# Tuning a minibinder against a halobacterial output domain

The target is a halobacterial output domain-containing protein from Mycolicibacterium.

Target sequence: MDSAVATFTPEAEVTDEGRTYRGRDEITVWLSEAGSEYTYTTEFDHASTVGTAYADVVQHLEGDFPGGVADLHYRFTLDGELISRLVIEP

Starting binder: MSRPLSWEELLEAVRRRVERSGSPEAREYLERLASLSGPERDLAYAVVMFFLNKGDREFAEEWLRAAVELAEEAARR

A model of the two together, with the target as the first chain:
Amino acid sequence: MDSAVATFTPEAEVTDEGRTYRGRDEITVWLSEAGSEYTYTTEFDHASTVGTAYADVVQHLEGDFPGGVADLHYRFTLDGELISRLVIEP
Amino acid sequence: MSRPLSWEELLEAVRRRVERSGSPEAREYLERLASLSGPERDLAYAVVMFFLNKGDREFAEEWLRAAVELAEEAARR
């Protein structure tokens, strides 16, 4: 369970829904937060990389959230096999 | 205390989820994941570990597909 936070560098940053969590203590809080209040399906749309240091995974969502349809970006900045930054945004 | 999963531990965690799903397509992606090496494996590791740690615990074979395709694309330069 707590091994999840170890996949981030000690000073990693996560930005999700406009909120930024910095460092493993705050990211642990982010990981423990309740799941989505909405019900939705996801479908992989596309992904891209710059070498092995940056990846952007785009998921197509359909569900009962406002608008009902969205493309969501998961933008990873990597330091080896660890995540140094993750931004989750439409 | 906490430590990152080894590659083999990650593969086992993914394997259990693939078997629960029963999806032949997911099994194919698992085999491709297991064949990775080098820096592109590190990329796949990060993406898969994020997926495994997603709060809803739902297996989403699309994340497995994404990780494999990202790594294979990175290997092509």
């Amino acid at each position: 369970m707590d091994s999840a936070v170890a996949t981030f560098t000690p000073e990693a940053e996560v930005t999700d829904e406009g909120r930024t969590y910095r460092g493993r203590d705050e990211i642990t809080v982010w990981l423990s937060e309740a799941g989505s209040e909405y019900t939705y399906t996801t479908e992989f749309d596309h992904a891209s990389t710059v070498g092995t240091a940056y990846a952007d995974v785009v998921q197509h969502l359909e569900g009962d959230f406002p608008g009902g349809v969205a493309d969501l970006h998961y933008r990873f900045t990597l330091d080896g096999e660890l995540i140094s930054r993750l931004v989750i945004e439409p | 205390m906490s430590r990152p999963l080894s590659w083999e531990e990650l593969l086992e965690a993914v394997r259990r989820r693939v078997e629960r799903s029963g999806s032949p397509e997911a099994r194919e992606y698992l085999e491709r994941l297991a064949s990775l090496s080098g820096p592109e494996r590190d990329l796949a590791y990060a993406v898969v570990m994020f997926f495994l740690n997603k709060g809803d615990r739902e297996f989403a074979e699309e994340w497995l597909r994404a990780a494999v395709e990202l790594a294979e694309e990175a290997a092509r330069r």

All structures and binding effects described here, however plausible, are computed rather than measured.

## 1. W63Y

Is the W63Y variant predicted to bind the target more strongly?

Result: Yes, it appears to, and it becomes the current lead. In binder helix 4, Trp63 lies against target Val57, Gln59, Tyr74 and Phe76. Tyrosine keeps only Gln59, but binder Phe51 now reaches target Val57 and Phe76. The smaller ring may let its neighbor settle onto this hydrophobic patch.

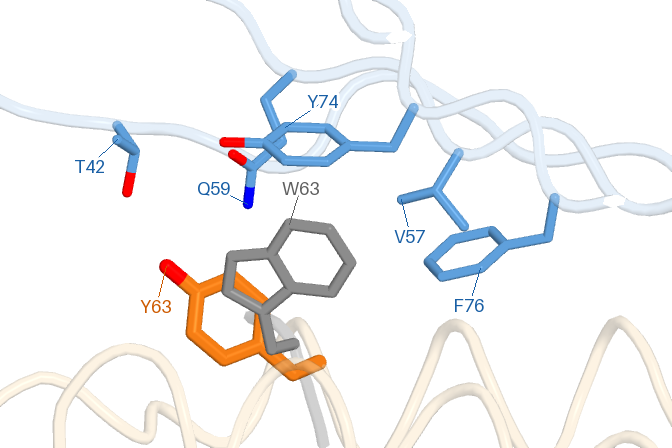
W63Y near target Val57, Gln59, Tyr74 and Phe76, with the old side chain gray, the new one orange and target residues blue. Only one of the repeated predictions is pictured each time, with dashes for its possible hydrogen bonds; the text follows the consensus of the predictions, so the two can differ.

## 2. D42F, L43I and E62N

True or false: D42F, L43I and E62N would cost the binder some predicted binding.

Result: True, modelled binding drops. In binder helix 3, Phe42 removes a negative charge beside target Glu81 but loses Gly80, while Ile43 gives up target Leu78. In helix 4, Asn62 only grazes target Phe44. Lost packing may outweigh any relief from charge repulsion.

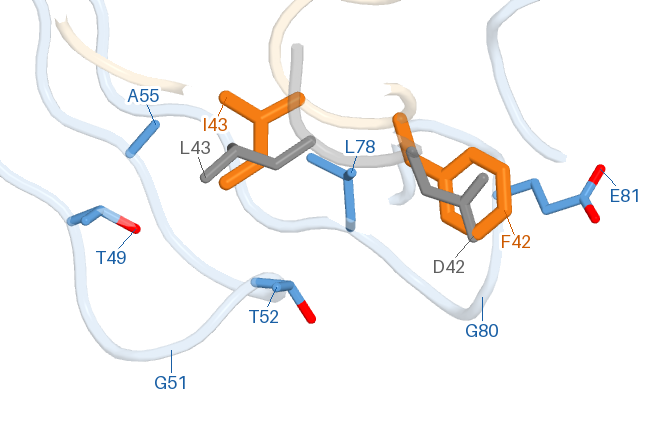
L43I and D42F near target Thr52, Leu78, Gly80 and Glu81.

## 3. M49R and R77Q

Is predicted binding preserved, improved or reduced following M49R and R77Q?

Result: Improved, and both mutations are carried forward. Binder Arg49 keeps methionine's contact with target Thr7, adding a salt bridge to Asp2 and a hydrogen bond to the Ser3 backbone. At the binder's tail, Gln77 hydrogen-bonds to the backbone of target Thr49 and Gly51, where arginine had no steady partner. Either set of polar contacts could explain the gain.

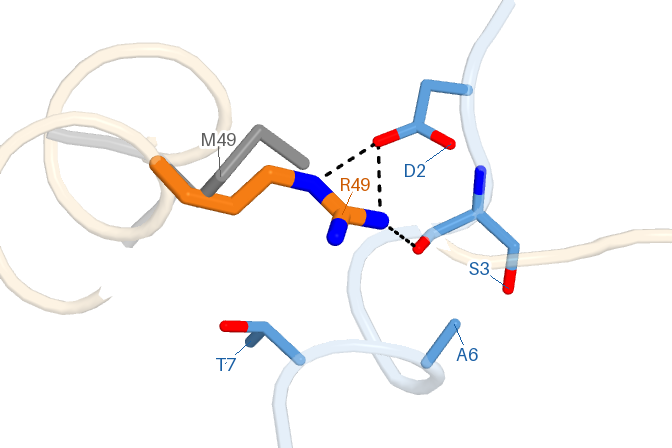
M49R near target Asp2, Ser3, Ala6 and Thr7.

## 4. N53Y and A74T

Do N53Y and A74T strengthen the binder's modelled hold on the target?

Result: No, predicted binding gets weaker. Binder Tyr53 reaches target Leu31 but sacrifices asparagine's hydrogen bond to Asp2. Binder Thr74 sits against target Thr49, Gly51 and Thr52, which alanine only brushes, and binder Gln77 loses its bond to that Thr49 backbone. The added packing may not repay the lost hydrogen bonds.

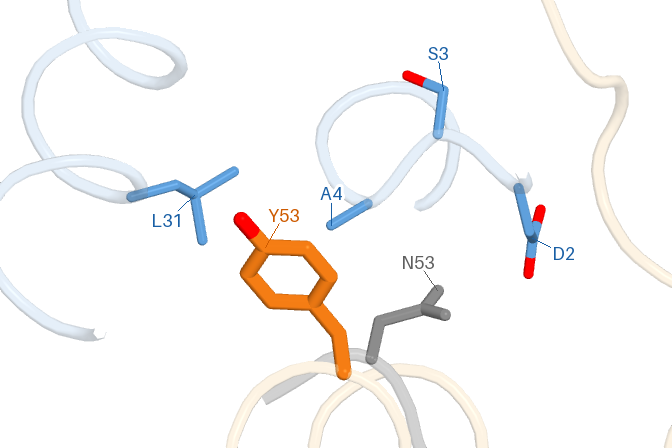
N53Y near target Asp2, Ser3, Ala4 and Leu31.

## 5. A74M

Is predicted binding preserved in the A74M variant?

Result: No, it falls sharply. Near the end of binder helix 4, methionine presses against target Gly51 and Thr52, while binder Glu40 and Leu43 lose that threonine and Phe51 loses target Phe76. The long side chain may displace helix 3.

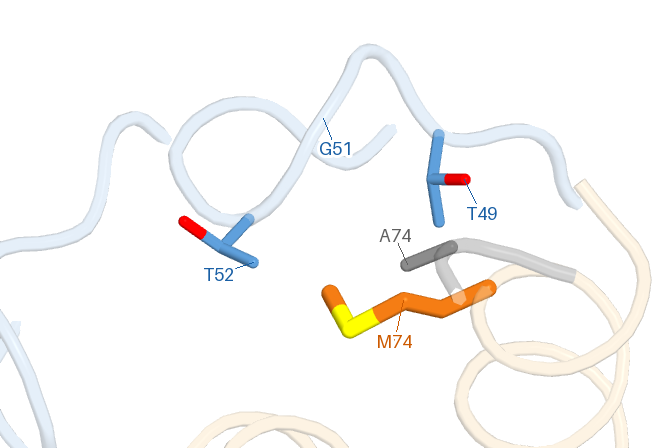
A74M near target Thr49, Gly51 and Thr52.

## 6. S2T

Does S2T bring stronger predicted binding than the current lead's?

Result: No, it roughly matches the lead and is not kept. Binder Ser2 skims target Ser3, whereas threonine rests against it and hydrogen-bonds to the backbone of target Met1. Such contacts between chain ends may be too mobile to matter.

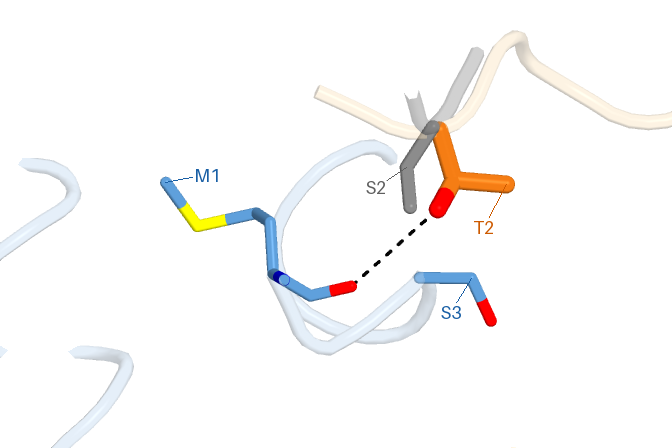
S2T near target Met1 and Ser3.

## 7. L70F

Is the L70F variant predicted to bind more strongly?

Result: No, it appears to bind far more weakly. Binder Leu70 faces target strand residues Ala47, Ser48, Thr49 and Ala55. Phenylalanine keeps these and adds Val57, yet binder Glu73 loses target Thr49 and binder Glu40 loses target Thr52. A rigid ring may prop helix 4 away from the sheet.

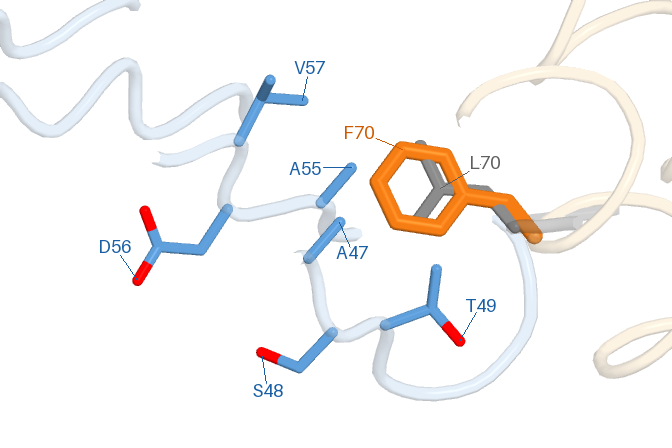
L70F near target Ala47, Ser48, Thr49, Ala55 and Val57.

## 8. V47L and Y63F

True or false: V47L and Y63F would cost the binder some predicted binding.

Result: False, modelled binding is retained, and the lead stays unchanged. Binder Val47 only brushes target Val57, while leucine reaches Ala55 and Phe76. Without its hydroxyl, binder residue 63 trades target Gln59 for Phe44 and Val57. Binder Arg65 and Leu70 give up some packing, so gains and losses may cancel.

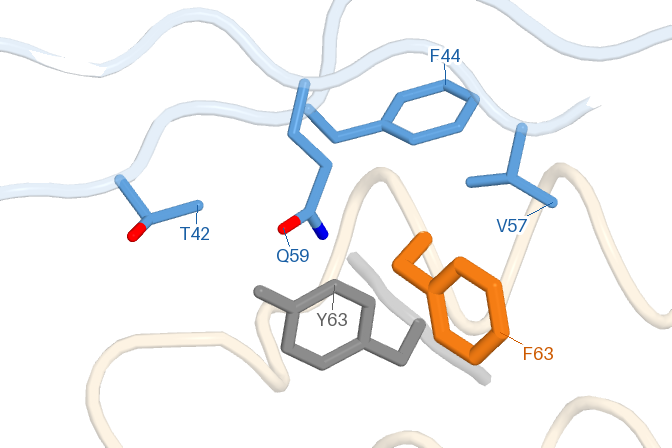
Y63F near target Thr42, Phe44, Val57 and Gln59.

## 9. E40A, A46L and F51R

Is predicted binding preserved, improved or reduced following E40A, A46L and F51R?

Result: Greatly reduced, and the binder can no longer be placed reliably, so its new contacts are unknown. In the lead, binder Glu40 touches target Thr52, Ala46 sits near target Leu78 and Ile83, and Phe51 meets target Val57, Tyr74 and Phe76. Crowding at 46 or a buried charge at 51 could be responsible.

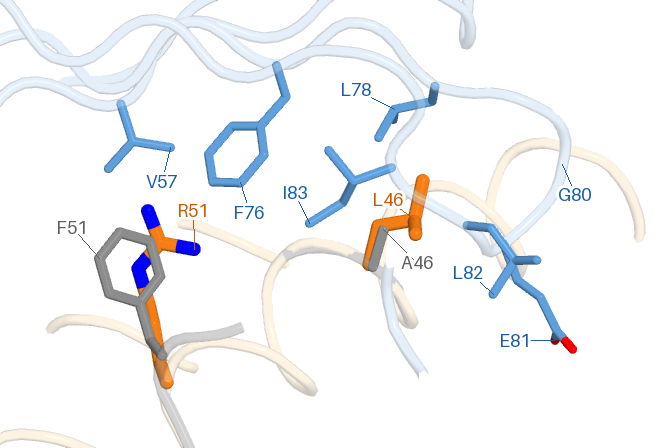
F51R and A46L, laid onto the earlier design's pose, near target Val57, Phe76, Leu78 and Ile83.

## 10. S2N and F50E

Do S2N and F50E strengthen the binder's modelled hold?

Result: No, predicted binding gets much weaker. Binder Asn2 stays peripheral, like serine. Binder Phe50, in helix 3, nestles among target Phe8, Trp30, Tyr74, Phe76, Ile83 and Leu86, and glutamate retains only Phe76 and Leu86. A carboxylate in this oily pocket is the likelier cause, though it is not tested alone.

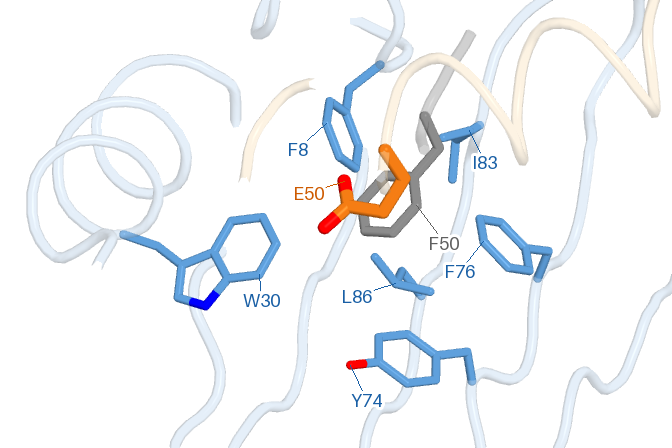
F50E near target Phe8, Trp30, Tyr74, Phe76, Ile83 and Leu86.

## 11. A46K and K54L

Is predicted binding preserved in the variant with A46K and K54L?

Result: No, it is heavily reduced. Unlike the lightly touching alanine, binder Lys46 lies along target Glu81 and Leu82 and hydrogen-bonds to the Gly80 backbone. However, binder Pro39 and Glu40 leave target Thr52, suggesting that helix 3 shifts. In the following loop, binder Leu54 forfeits lysine's hydrogen bond to target Tyr74.

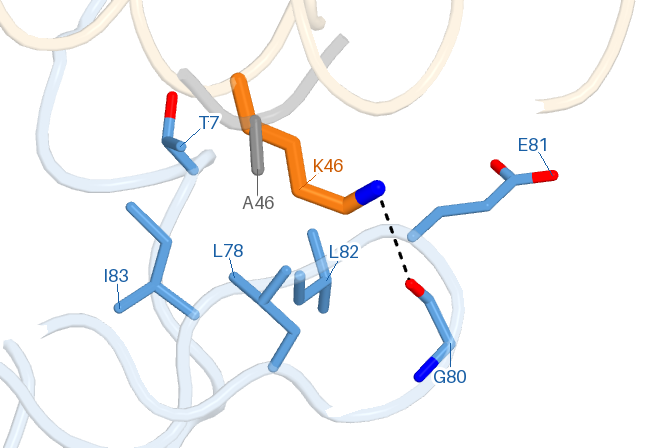
A46K near target Leu78, Gly80, Glu81, Leu82 and Ile83.

## 12. R49N, L70A and A74L

Do R49N, L70A and A74L bring stronger predicted binding than the current lead's?

Result: Yes, and this variant becomes the lead. Binder Asn49 exchanges arginine's bonds with target Asp2 and Ser3 for a hydrogen bond to Thr7. Binder Ala70 now just skims the target sheet, while Leu74 rests on target Thr52. Elsewhere, binder Asp56 gains a hydrogen bond to target Tyr40. Shrinking 70 may let helix 4 resettle and accommodate Leu74, but no single mutation can be credited.

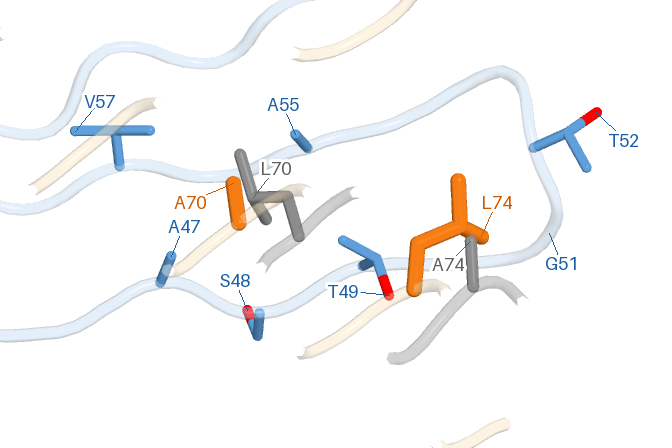
L70A and A74L near target Ala47, Thr49, Gly51, Thr52 and Val57.

## 13. V47I, D56P and E62Q

Is the variant with V47I, D56P and E62Q predicted to bind more strongly?

Result: No, it appears far weaker. Binder Ile47 keeps target Phe76 and adds Val57, but Pro56 drops the hydrogen bond to target Tyr40. Binder Gln62 still bonds to the target Phe44 backbone and adds bonds to Thr42 and Glu43, while losing glutamate's backbone link to Gln59. The new contacts apparently cannot offset the losses.

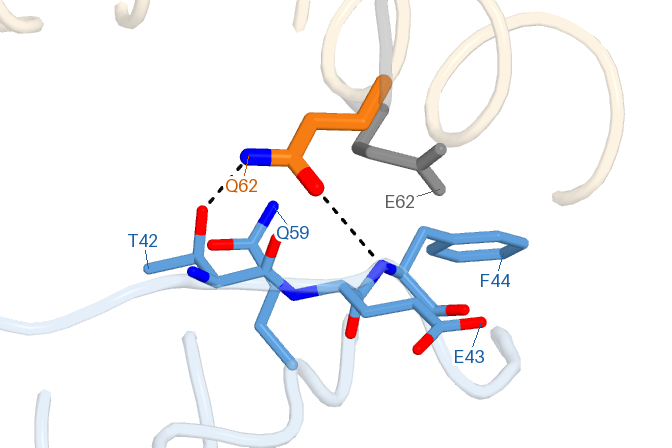
E62Q near target Thr42, Glu43, Phe44 and Gln59.

## 14. F51L and L74M

True or false: F51L and L74M would cost the binder some predicted binding.

Result: True, much of the modelled binding is lost. Binder Leu51 still touches target Tyr74, and Met74 adds target Thr49 to Thr52. Farther away, binder Asp42, Tyr45 and Asp56 lose contacts with target Gly80, Glu81 and Tyr40, respectively. Methionine at 74 again accompanies a steep drop, though losing the ring at 51 may contribute.

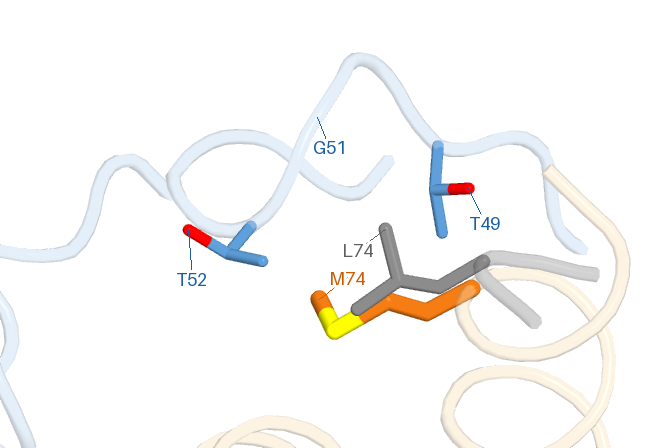
L74M near target Thr49, Gly51 and Thr52.

## 15. E69A and L74G

Is predicted binding preserved, improved or reduced following E69A and L74G?

Result: Sharply reduced. Binder Ala69 touches target Phe44, as glutamate does. Binder Gly74 makes a backbone hydrogen bond to target Thr49 but gives up Thr52, and binder Asp56 loses target Tyr40. Glycine removes a packing surface and may also loosen the helix.

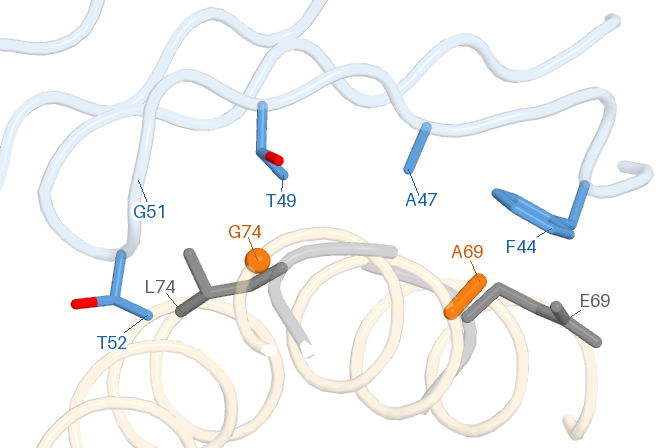
L74G and E69A near target Phe44, Thr49, Gly51 and Thr52.

## 16. F50L, K54M and E62V

Do F50L, K54M and E62V strengthen the binder's modelled hold?

Result: No, predicted binding gets far weaker. Binder Leu50 reaches only Phe8 and Phe76 in the target pocket, suggesting that being hydrophobic is not enough to fill it. Binder Val62 keeps target Thr42 and Glu43 but loses the hydrogen bonds to Phe44 and Gln59. Neither lysine nor methionine at binder position 54 has a steady partner here.

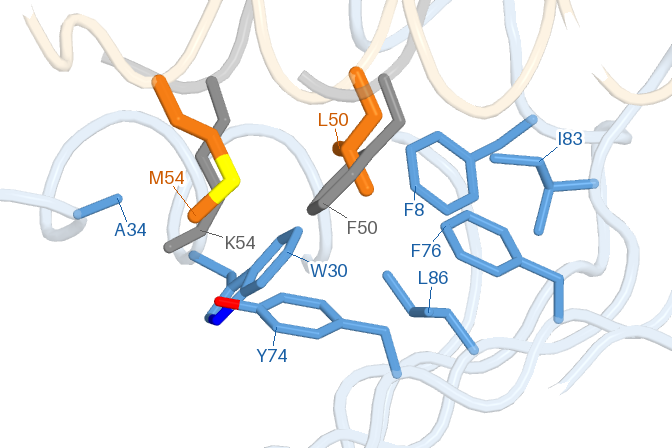
F50L and K54M near target Phe8, Trp30, Ala34, Tyr74 and Phe76.

## 17. D56P

Is predicted binding preserved in the D56P variant?

Result: No, it drops steeply. Proline removes the hydrogen bond from binder Asp56 to target Tyr40 and finds no lasting replacement. It may also distort the loop between helices 3 and 4. This mutation alone could account for the decline in variant 13.

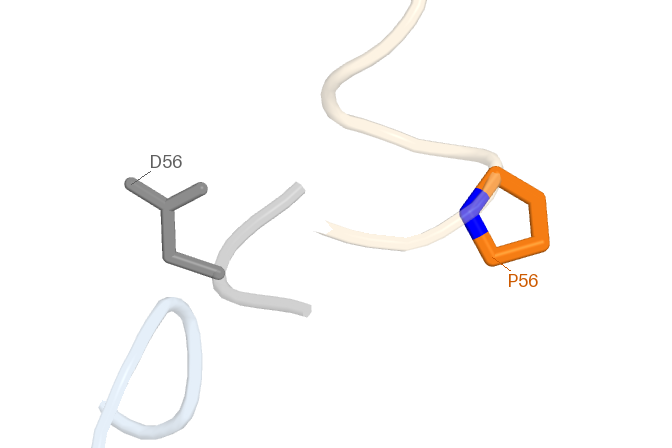
D56P, with the old binder laid onto the new pose and no target residue close enough to be drawn.

## 18. D56E

Does D56E bring stronger predicted binding than the current lead's?

Result: No, modelled binding weakens, though less than with proline. Binder Glu56 keeps the negative charge yet loses the hydrogen bond to target Tyr40. Aspartate's shorter reach seems to matter, since charge alone does not preserve the contact.

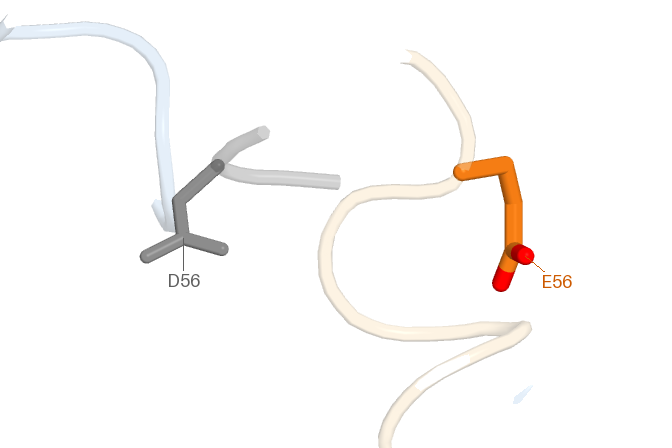
D56E, with the old binder laid onto the new pose and no target residue close enough to be drawn.

## What this target wants

The best design is variant 12, which carries M49N, W63Y, L70A, A74L and R77Q relative to the start. It is predicted to bind far better than the starting binder, with a confidently modelled interface.

Final binder: MSRPLSWEELLEAVRRRVERSGSPEAREYLERLASLSGPERDLAYAVVNFFLNKGDREFAEEYLRAAVEAAEELARQ

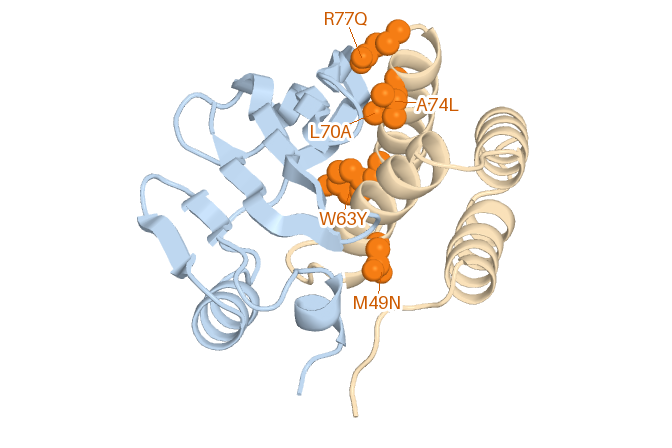
The final complex, with the target pale blue, the binder pale orange and side chains that differ from the start as orange spheres.

On binder helix 3, the predictions favor Phe50 in the pocket around target Trp30 and Phe76, with Phe51 against target Tyr74 and a small alanine at 46. Every variant replacing these fares much worse, though always alongside other mutations.

On helix 4, they favor tyrosine over tryptophan at 63, with phenylalanine tolerated alongside V47L. A small Ala70 paired with Leu74 suits the target's sheet and its Thr52 loop.

Around this core, the favored polar contacts run from binder Asp56 to target Tyr40, binder Glu62 to the target Phe44 backbone, binder Asn49 to target Thr7, and binder Gln77 to target Thr49 and Gly51. Of these, only Asp56 is tested alone.

The predictions argue against phenylalanine at binder position 70, methionine at 74, proline or glutamate at 56, and probably charge at 50 or 51. Extra contact at one position often comes with losses elsewhere, so they favor side chains that let both helices stay seated.